Designing an antibody Fv against an Owenweeksia hongkongensis protein

The target was an endonuclease domain-containing protein: MPKTYSINGVQLKTNYLKLFYNPKLKQRARTFRKARNLPEVLFWVRVNKGQFYGLDFDRQKIVGNYIVDFYCKSLGLIVEIDGSSHLGREEEDAVREAWLSDQGCRIIRFTTVLILEHMDQVIEELEDFVLENYT

The starting Fv comprised VH and VL, each numbered sequentially along its chain: VH: EVKLEESGGGLVQPGGSMKLSCVASGFDLDDAVMNWVRQSPEKGLEWVAEIDNDGEESVTYYAESVKGRFTISSDKSKRSVYLQMNNLRAEDTGIYFCSLTDEDGEYWGQGTLVTVSS VL: QAVVTQESALTTSPGETVTLTCRSSTGAVLKTNGVNWVQEKPDHLFTGLIGGTDNRFPGVPARFSGSLIGDKAALTITGAQTDDEAIYFCALNTPTGIVFGGGTKLTVL

Predicted structure:
């Protein structure tokens, strides 16, 4: 039986995507998962093991030719924590985002400040985003 | 050294069932993405199913020709991947390979023959 | 579903450069399709050569390279050897699954 999900009694519409998986990235993704990155750890601790309405979030997931901070397979949802400047890389970021969107992924972004200081707001924004886009 | 060994093939009547196994040695399936692919003279190589173990929950995908009849699964503790095949048809006849793609290579087993005939 | 087309057969000689191609019926092959190339030798001995269009796996001889040429994916063997006589398949990753080409039989004489 396919697993079903709901937030506050509202049933979610799943979005499983079969995505290209670049094996060259596998060791890099494993290395990133071992690294201590406080904002990622804090978000991870809050959502891992189905704590966010039974949804699973994978850290440092390979999606095509990219590694994303968090990926929810049942929603095709990417969560990114923005912690550094990308000056001079705007074109590369646009290509990445366009490809991910073209595959059917959705992306939500949180600042490191929001994660570190306002985690309850992060969770509320994630709830609102999922309800808005997956119902 | 990574090795994949398929087993469980044989002769089966149309409408029958069969379960294939694939044992991986020299590789941990913890985050592995594994596939079943079959080969026949009529259709060449045909992708059958995938199990994506990379993450908290494994997710499975199927070719349209087998969806609803075949189930891919894995047992990480036994380093094994399985293909349960139900309601078999003559067009399912072929050599079935499991495959594993890692940073260090793409590995295929030697295959196991499945013959669906009256 | 896409149909993937390869040359059915090619002949080359030791030391020559040969290029095998892989075309999709649905349009140009893009790097984002993540094209894989696999070698088959007797009896049903499959070896992955290239993943992700152009990433040669460690241990695969450097004479093998993957690329895009025009709207096709390509496998180039620079300085073919008699040991390269085999059938070569490409596989395209699509949203509905993996699609294999029919294979190219390479003869090295």
């Amino acid at each position: 039986m396919p697993k079903t999900y709901s937030i506050n009694g509202v049933q979610l519409k799943t979005n499983y995507l079969k995505l290209f998986y670049n094996p060259k990235l596998k060791q890099r993704a494993r290395t990133f998962r071992k690294a201590r990155n406080l904002p990622e750890v804090l978000f991870w601790v809050r959502v891992n093991k189905g704590q966010f309405y039974g949804l699973d979030f994978d850290r440092q997931k390979i999606v095509g030719n990219y590694i994303v901070d968090f990926y929810c397979k049942s929603l095709g949802l990417i969560v990114e924590i923005d912690g550094s400047s990308h000056l001079g890389r705007e074109e590369e970021d646009a290509v990445r985002e366009a490809w991910l969107s073209d595959q059917g992924c959705r992306i939500i972004r949180f600042t490191t400040v929001l994660i570190l200081e306002h985690m309850d707001q992060v969770i509320e924004e994630l709830e609102d985003f999922v309800l808005e886009n997956y119902t | 050294e990574v090795k994949l060994e398929e087993s469980g093939g044989g002769l089966v009547q149309p409408g029958g069932s069969m379960k294939l196994s694939c044992v991986a040695s020299g590789f941990d399936l913890d985050d592995a993405v594994m596939n079943w692919v079959r080969q026949s003279p009529e259709k060449g190589l045909e992708w059958v199913a995938e199990i994506d173990n990379d993450g908290e929950e494994s997710v499975t995908y199927y070719a349209e020709s087998v969806k609803g009849r075949f189930t891919i699964s894995s047992d990480k503790s036994k380093r094994s991947v399985y293909l349960q095949m139900n309601n078999l048809r003559a067009e399912d006849t072929g050599i079935y390979f499991c495959s594993l793609t890692d940073e260090d290579g793409e590995y295929w087993g030697q295959g196991t023959l499945v013959t669906v005939s009256s | 579903q896409a149909v993937v087309t390869q040359e059915s057969a090619l002949t080359t000689s030791p030391g020559e450069t040969v290029t095998l191609t892989c075309r999709s019926s649905t349009g140009a092959v893009l790097k984002t399709n993540g094209v894989n190339w696999v070698q088959e030798k007797p009896d049903h001995l499959f070896t992955g050569l290239i993943g992700g269009t152009d990433n040669r796996f460690p241990g695969v001889p450097a004479r093998f390279s993957g690329s895009l040429i025009g709207d096709k994916a390509a496998l180039t063997i620079t300085g073919a050897q008699t040991d390269d006589e085999a059938i070569y398949f490409c596989a395209l990753n699509t949203p509905t699954g993996i699609v294999f080409g029919g294979g190219t039989k390479l003869t090295v004489l």

The site mixed basic and aromatic residues. In the starting model, VH Asp31, Glu50, Asp52, Asp54 and Asp102 formed salt bridges across target Lys18, Lys26, Arg30 and Lys61. VH Val33 rested against target Tyr21, VL Asn93 against target Phe20, and VL Thr32 against target Trp99. All structures and binding effects described here were computed, and none was measured.

1. VH Asp52Glu and Glu57Asp were together predicted to diminish binding greatly. In CDR-H2, Asp52 had formed a salt bridge with target Lys61, while Glu57 had made a backbone hydrogen bond with target Lys73. Both replacements preserved charge, which suggested that side-chain length mattered, although the variant could not be placed reliably on the target. The starting Fv remained the working design.

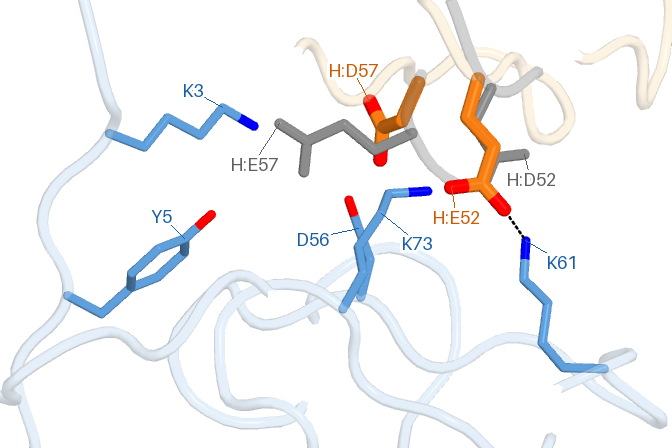
VH Asp52Glu and Glu57Asp are shown with old side chains in gray, new ones in orange, and target residues, including Asp56, Lys61 and Lys73, in blue. Throughout, dashed lines are the polar contacts of just the one model drawn; the discussion ignores those that don't recur across predictions.

2. The pairing of VH Asp54Asn with VL Thr94Ile was far inferior by the score and was discarded. Asp54 had lain against target Tyr21 and paired with target Lys61, whereas Thr94 in CDR-L3 had only grazed target Lys18. Asparagine has aspartate's shape without its charge, so a lost salt bridge was plausible, but no dependable model of the complex emerged to confirm it.

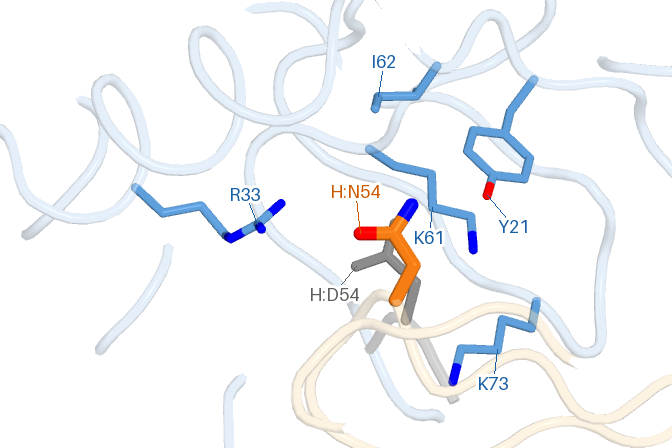
VH Asp54Asn is shown near target Tyr21, Lys61 and Lys73.

3. VH Asp54Gly with VL Asn93Lys was predicted to diminish binding sharply. Glycine removed the carboxylate that had engaged target Lys61, and lysine put a long, charged chain where Asn93 of CDR-L3 had met target Phe20. Either could have been responsible, and the new contacts were too uncertain to interpret. Neither was kept.

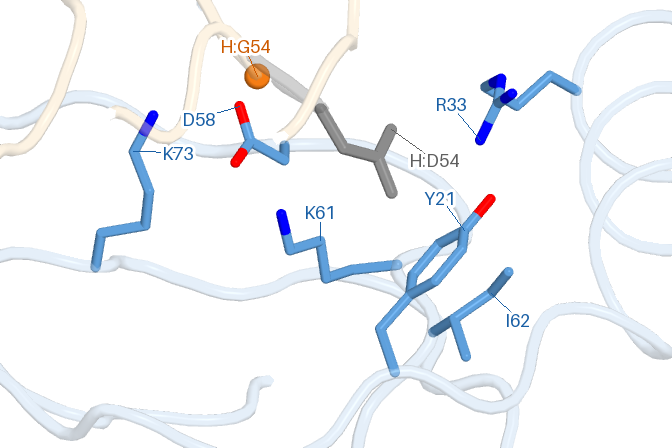
VH Asp54Gly appears with target Tyr21, Asp58, Lys61 and Lys73.

4. A variant carrying VH Phe27Arg and Asp102Asn was far inferior by the score and was dropped. Phe27 in CDR-H1 had brushed target Lys26, and Asp102 in CDR-H3 had formed a salt bridge with it. Adding a positive charge and removing a negative one near this lysine probably worsened the electrostatic match, though the variant's position on the target was unresolved.

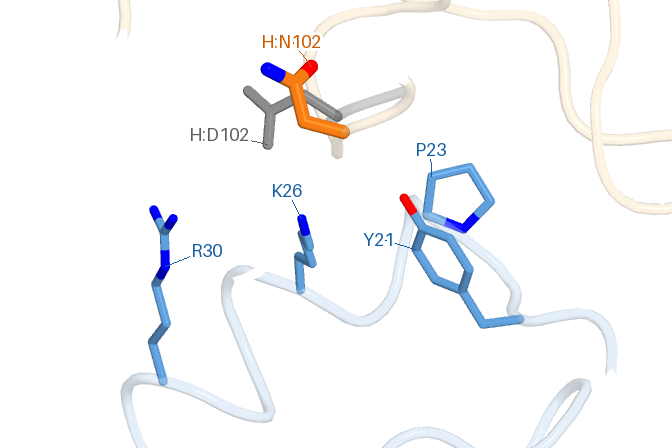
VH Asp102Asn is drawn beside target Pro23, Lys26 and Arg30.

5. VL Thr32Ala and Pro95Arg were predicted to boost binding, and both entered the working design. In CDR-L1, alanine lay against target Trp99 as threonine had. In CDR-L3, proline had scarcely reached target Lys18, whereas the longer arginine hydrogen-bonded to the backbone of target Asp102 and leaned on target Gln103. That added reach might have helped, but the contributions of the replacements were not separated.

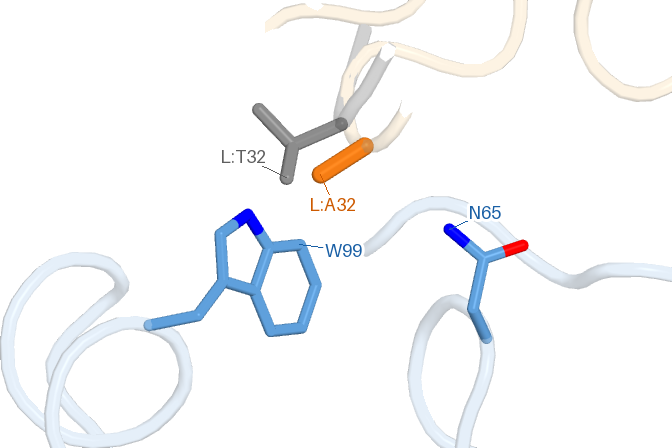
VL Thr32Ala is shown with target Asn65 and Trp99.

6. Combining VH Asp52Thr with VL Gly34Ala was predicted to diminish binding severely, so the working design stood. Neutral threonine could not reproduce the salt bridge from Asp52 to target Lys61, and alanine added bulk where Gly34 of CDR-L1 had skimmed target Phe20. Without a trustworthy model of the complex, lost charge and crowding both remained conjectures.

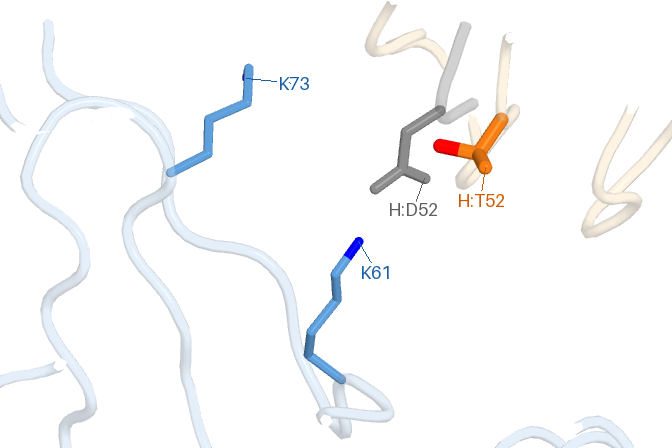
VH Asp52Thr appears beside target Lys61 and Lys73.

7. With VH Thr101Asp and VL Asn55Asp, the design was superior by the score, and both were retained. In CDR-L2, Asp55 kept asparagine's contact with target Lys24 and added a salt bridge to it. In CDR-H3, Thr101 had rested on target Pro23, while Asp101 made only glancing contact with target Pro23 and Lys26. Nearby, VH Glu103 gained a hydrogen bond to the backbone of target Gln27. Extra negative charge plausibly suited this lysine-bearing helix.

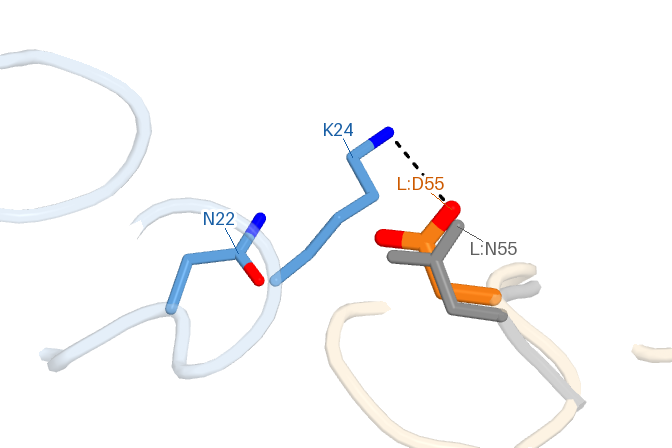
VL Asn55Asp is drawn with target Asn22 and Lys24.

8. VH Glu56Tyr and VL Gly97Gln left predicted binding about the same and were not adopted. Tyr56 in CDR-H2 preserved a backbone hydrogen bond with target Asp58 and settled against target Lys49 and Asp56. Gln97 in CDR-L3, like glycine, hardly met target Lys18. Elsewhere, VL Arg95 and Ile98 gained contact with that lysine, VH Trp47 lost it, and VH Asp52 lost a salt bridge to target Lys73. Gains and losses may have cancelled.

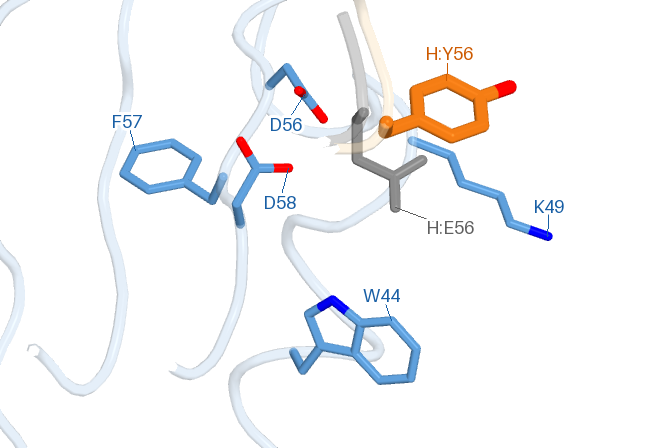
VH Glu56Tyr is shown among target Trp44, Lys49, Asp56 and Asp58.

9. The replacements VL Gly34Leu and Asp55His were far inferior by the score and were rejected. Leucine pressed against target Phe20, Tyr21, Asn22 and Gly64, where glycine had made almost no contact. Histidine still touched target Lys24 but lacked the salt bridge. VH contacts shifted too: Asp31 gained a salt bridge to target Arg33, while Asp52 lost its bridge to target Lys73. The bulky leucine may have displaced the Fv, or the lost charge may have outweighed the added packing.

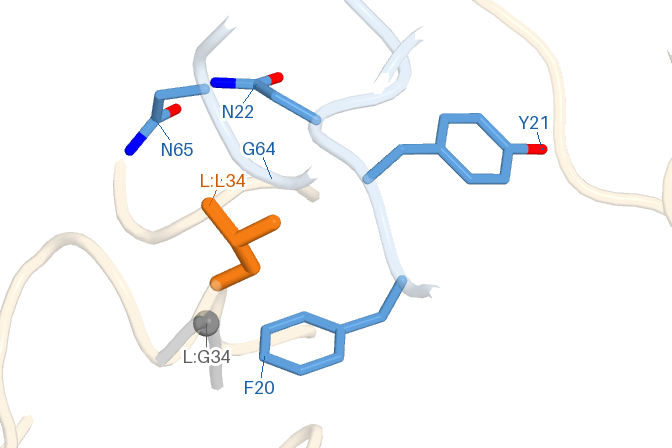
VL Gly34Leu appears with target Phe20, Tyr21, Asn22 and Gly64.

10. VH Glu56Ser together with VH Glu106Gly was predicted to boost binding, and the pair was carried forward. Serine kept the backbone hydrogen bond with target Asp58 and added a side-chain hydrogen bond to it. A small hydroxyl donor probably suited this acidic neighbour better than another carboxylate. Position 106 in CDR-H3 had no persistent target contact before or after, so contacts could not explain any contribution it made.

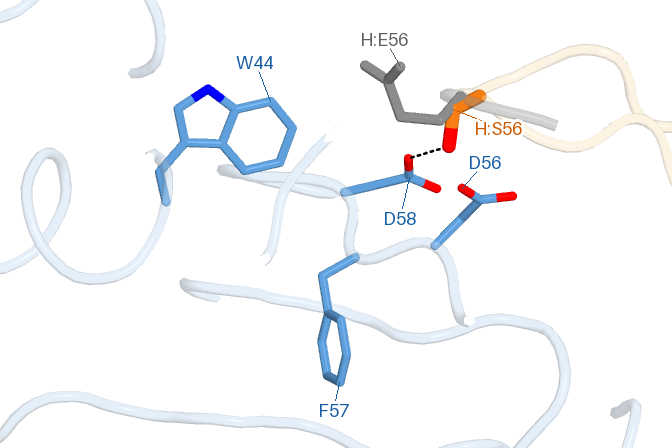
VH Glu56Ser is drawn near target Asp56, Phe57 and Asp58.

11. After VH Asp31Ser and VL Arg95Lys, the score was essentially unchanged, and neither was kept. Ser31 in CDR-H1 gave up the salt bridges to target Lys26 and Arg30 and only skirted the surface. Lys95 kept the hydrogen bond to the backbone of target Asp102 but lost contact with target Gln103. The missing bridges apparently contributed little, as can happen when water competes for charged groups.

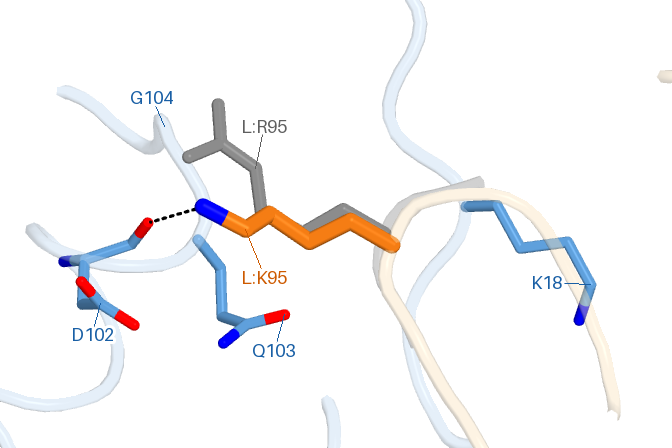
VL Arg95Lys is shown with target Lys18, Asp102 and Gln103.

12. VH Phe27Trp and Glu57Asp were predicted to diminish binding and were set aside. Tryptophan, like phenylalanine, barely reached target Lys26. Asp57 lost glutamate's hydrogen bond and packing with target Tyr16 yet remained near the like charge of target Asp56. VH Asp54 also lost its hydrogen bond to target Tyr21. The shorter acid seemed to keep a repulsion while forfeiting useful reach, although tryptophan could have contributed.

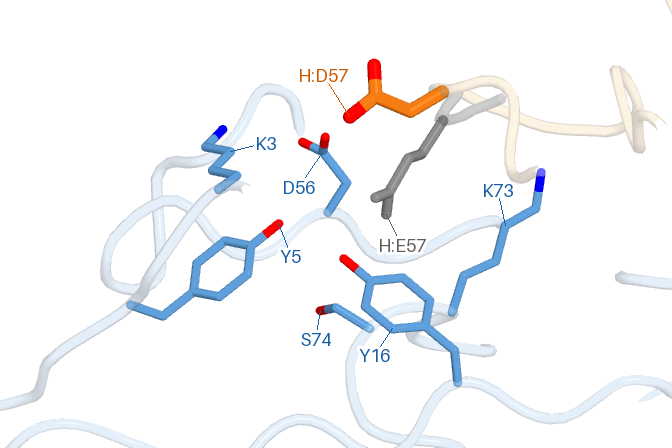
VH Glu57Asp appears near target Tyr16, Asp56 and Lys73.

13. This round joined VL Lys31Asp with VL Arg95His, and the result was far inferior by the score. In CDR-L1, a side-chain hydrogen bond from Asp31 to target Asn65 replaced lysine's backbone bond. His95 still lay against target Gln103 but no longer bonded to target Asp102. Several CDR-H2 contacts also changed, with VH Asp54 losing its hydrogen bond to target Tyr21. The charge reversal, the histidine or both may have unsettled the interface, and both were discarded.

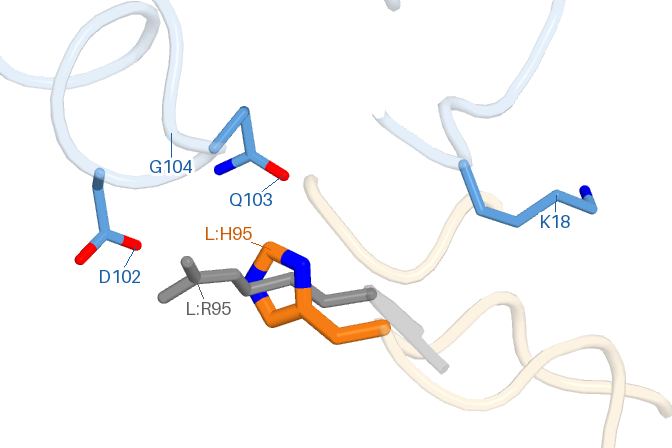
VL Arg95His is drawn beside target Asp102, Gln103 and Gly104.

14. VH Asp102Trp combined with VL Arg95His was predicted to diminish binding, and the working design was retained. Tryptophan exchanged the salt bridge with target Lys26 for simple packing, and histidine again lacked the hydrogen bond to the backbone of target Asp102. As in round 4, the outcome was consistent with Lys26 favoring an acidic partner, but histidine's share was unknown.

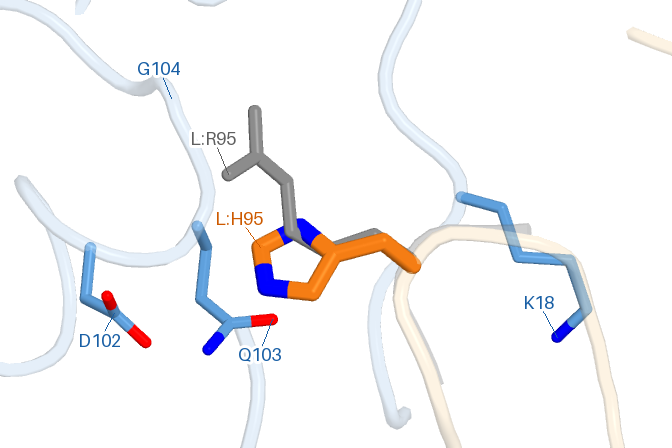
VL Arg95His is shown near target Lys18, Asp102 and Gln103.

15. VL Lys31Ser and Arg56Gln made no appreciable difference to predicted binding and were not taken up. Serine preserved the backbone hydrogen bond with target Asn65, an interaction that evidently did not require lysine's side chain. Position 56 in CDR-L2 made no lasting target contact with either residue.

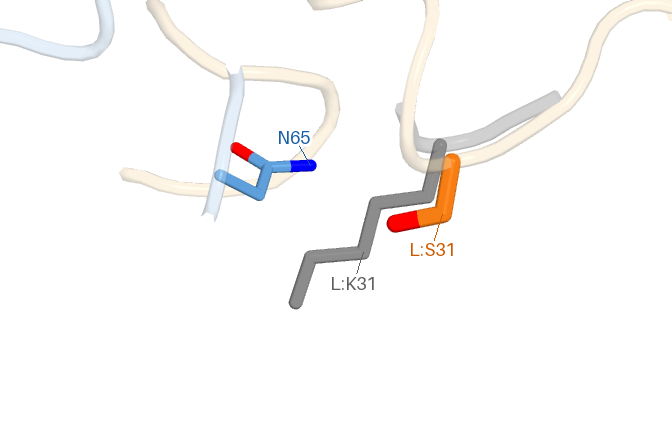
VL Lys31Ser appears beside target Asn65.

16. The variant with VL Lys31Arg and Arg95Pro was about level by the score, so the working design stayed. Arg31 lost the backbone hydrogen bond with target Asn65. Proline surrendered the contacts with target Asp102 and Gln103 and merely grazed target Lys18. Arg95 thus appeared dispensable here, which cautioned against crediting it for round 5 or blaming the histidine results on its lost hydrogen bond alone.

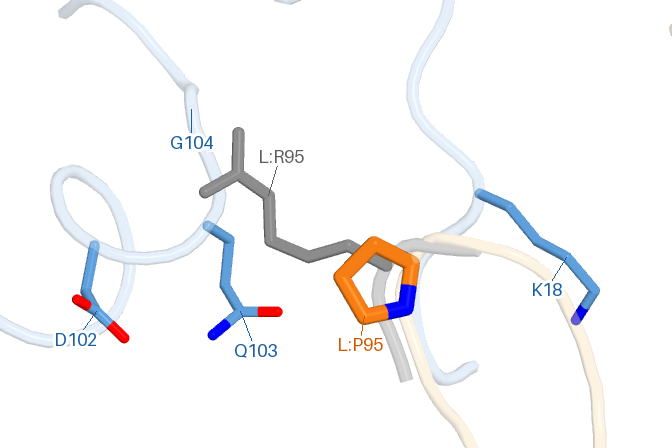
VL Arg95Pro is drawn with target Lys18, Asp102 and Gln103.

17. VL Ala32Ser and Asn33His were predicted to leave binding much as it was, and neither was adopted. Serine stayed against target Trp99 and added a hydrogen bond to it, while His33 lost asparagine's faint contacts with target Phe20 and Trp99. These CDR-L1 changes were probably either minor or offsetting.

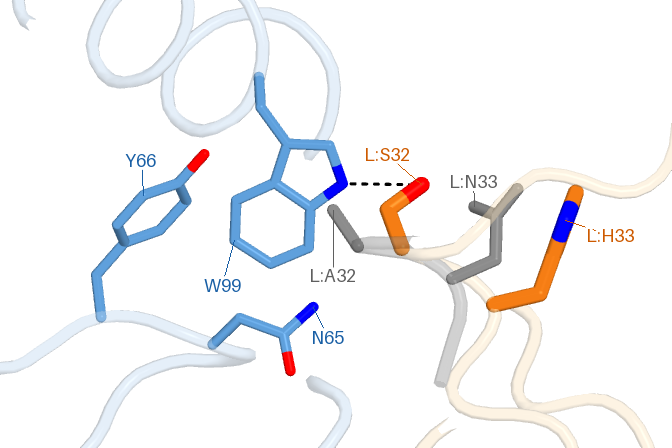
VL Ala32Ser and Asn33His are shown with target Asn65, Tyr66 and Trp99.

The best design overall came from round 10 and was far superior to the starting Fv by the score, with a confidently modelled interface. It carried VH Glu56Ser, Thr101Asp and Glu106Gly, and VL Thr32Ala, Asn55Asp and Pro95Arg.

Its sequence was: VH: EVKLEESGGGLVQPGGSMKLSCVASGFDLDDAVMNWVRQSPEKGLEWVAEIDNDGSESVTYYAESVKGRFTISSDKSKRSVYLQMNNLRAEDTGIYFCSLDDEDGGYWGQGTLVTVSS VL: QAVVTQESALTTSPGETVTLTCRSSTGAVLKANGVNWVQEKPDHLFTGLIGGTDDRFPGVPARFSGSLIGDKAALTITGAQTDDEAIYFCALNTRTGIVFGGGTKLTVL

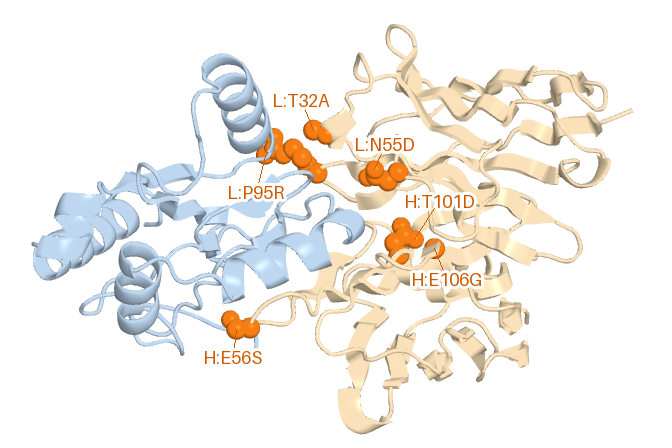
The whole final complex shows the target in pale blue and the Fv in pale orange, with side chains that differ from the start as orange spheres.

The predictions favored a binder that met this target's lysines with acids, although paired replacements left each individual preference an inference. CDR-H2 carried much of the final interface, with VH Asp52 facing target Lys73 and VH Asp54 engaging target Lys61 and Tyr21. That loop fared best with a small hydrogen-bond donor at VH 56, beside target Asp58, and with glutamate's reach at VH 57, beside target Tyr16. Along the target helix, the favored residues were aspartates at VH 101 and 102, near Lys26, and at VL 55, against Lys24, though the Lys24 salt bridge was absent from the final model. VH Trp47, Glu50 and Tyr61 surrounded target Lys18 but were never varied.

Near target Trp99 and Phe20, the predictions favored small residues: alanine or serine at VL 32 and glycine at VL 34. Designs with arginine, lysine or proline at VL 95 fared similarly, and the charge at VH 31 seemed optional. The predictions disfavored combinations that replaced VH Asp52, Asp54 or Asp102, shortened VH Glu57, enlarged VL Gly34, or put histidine at VL 55 or 95.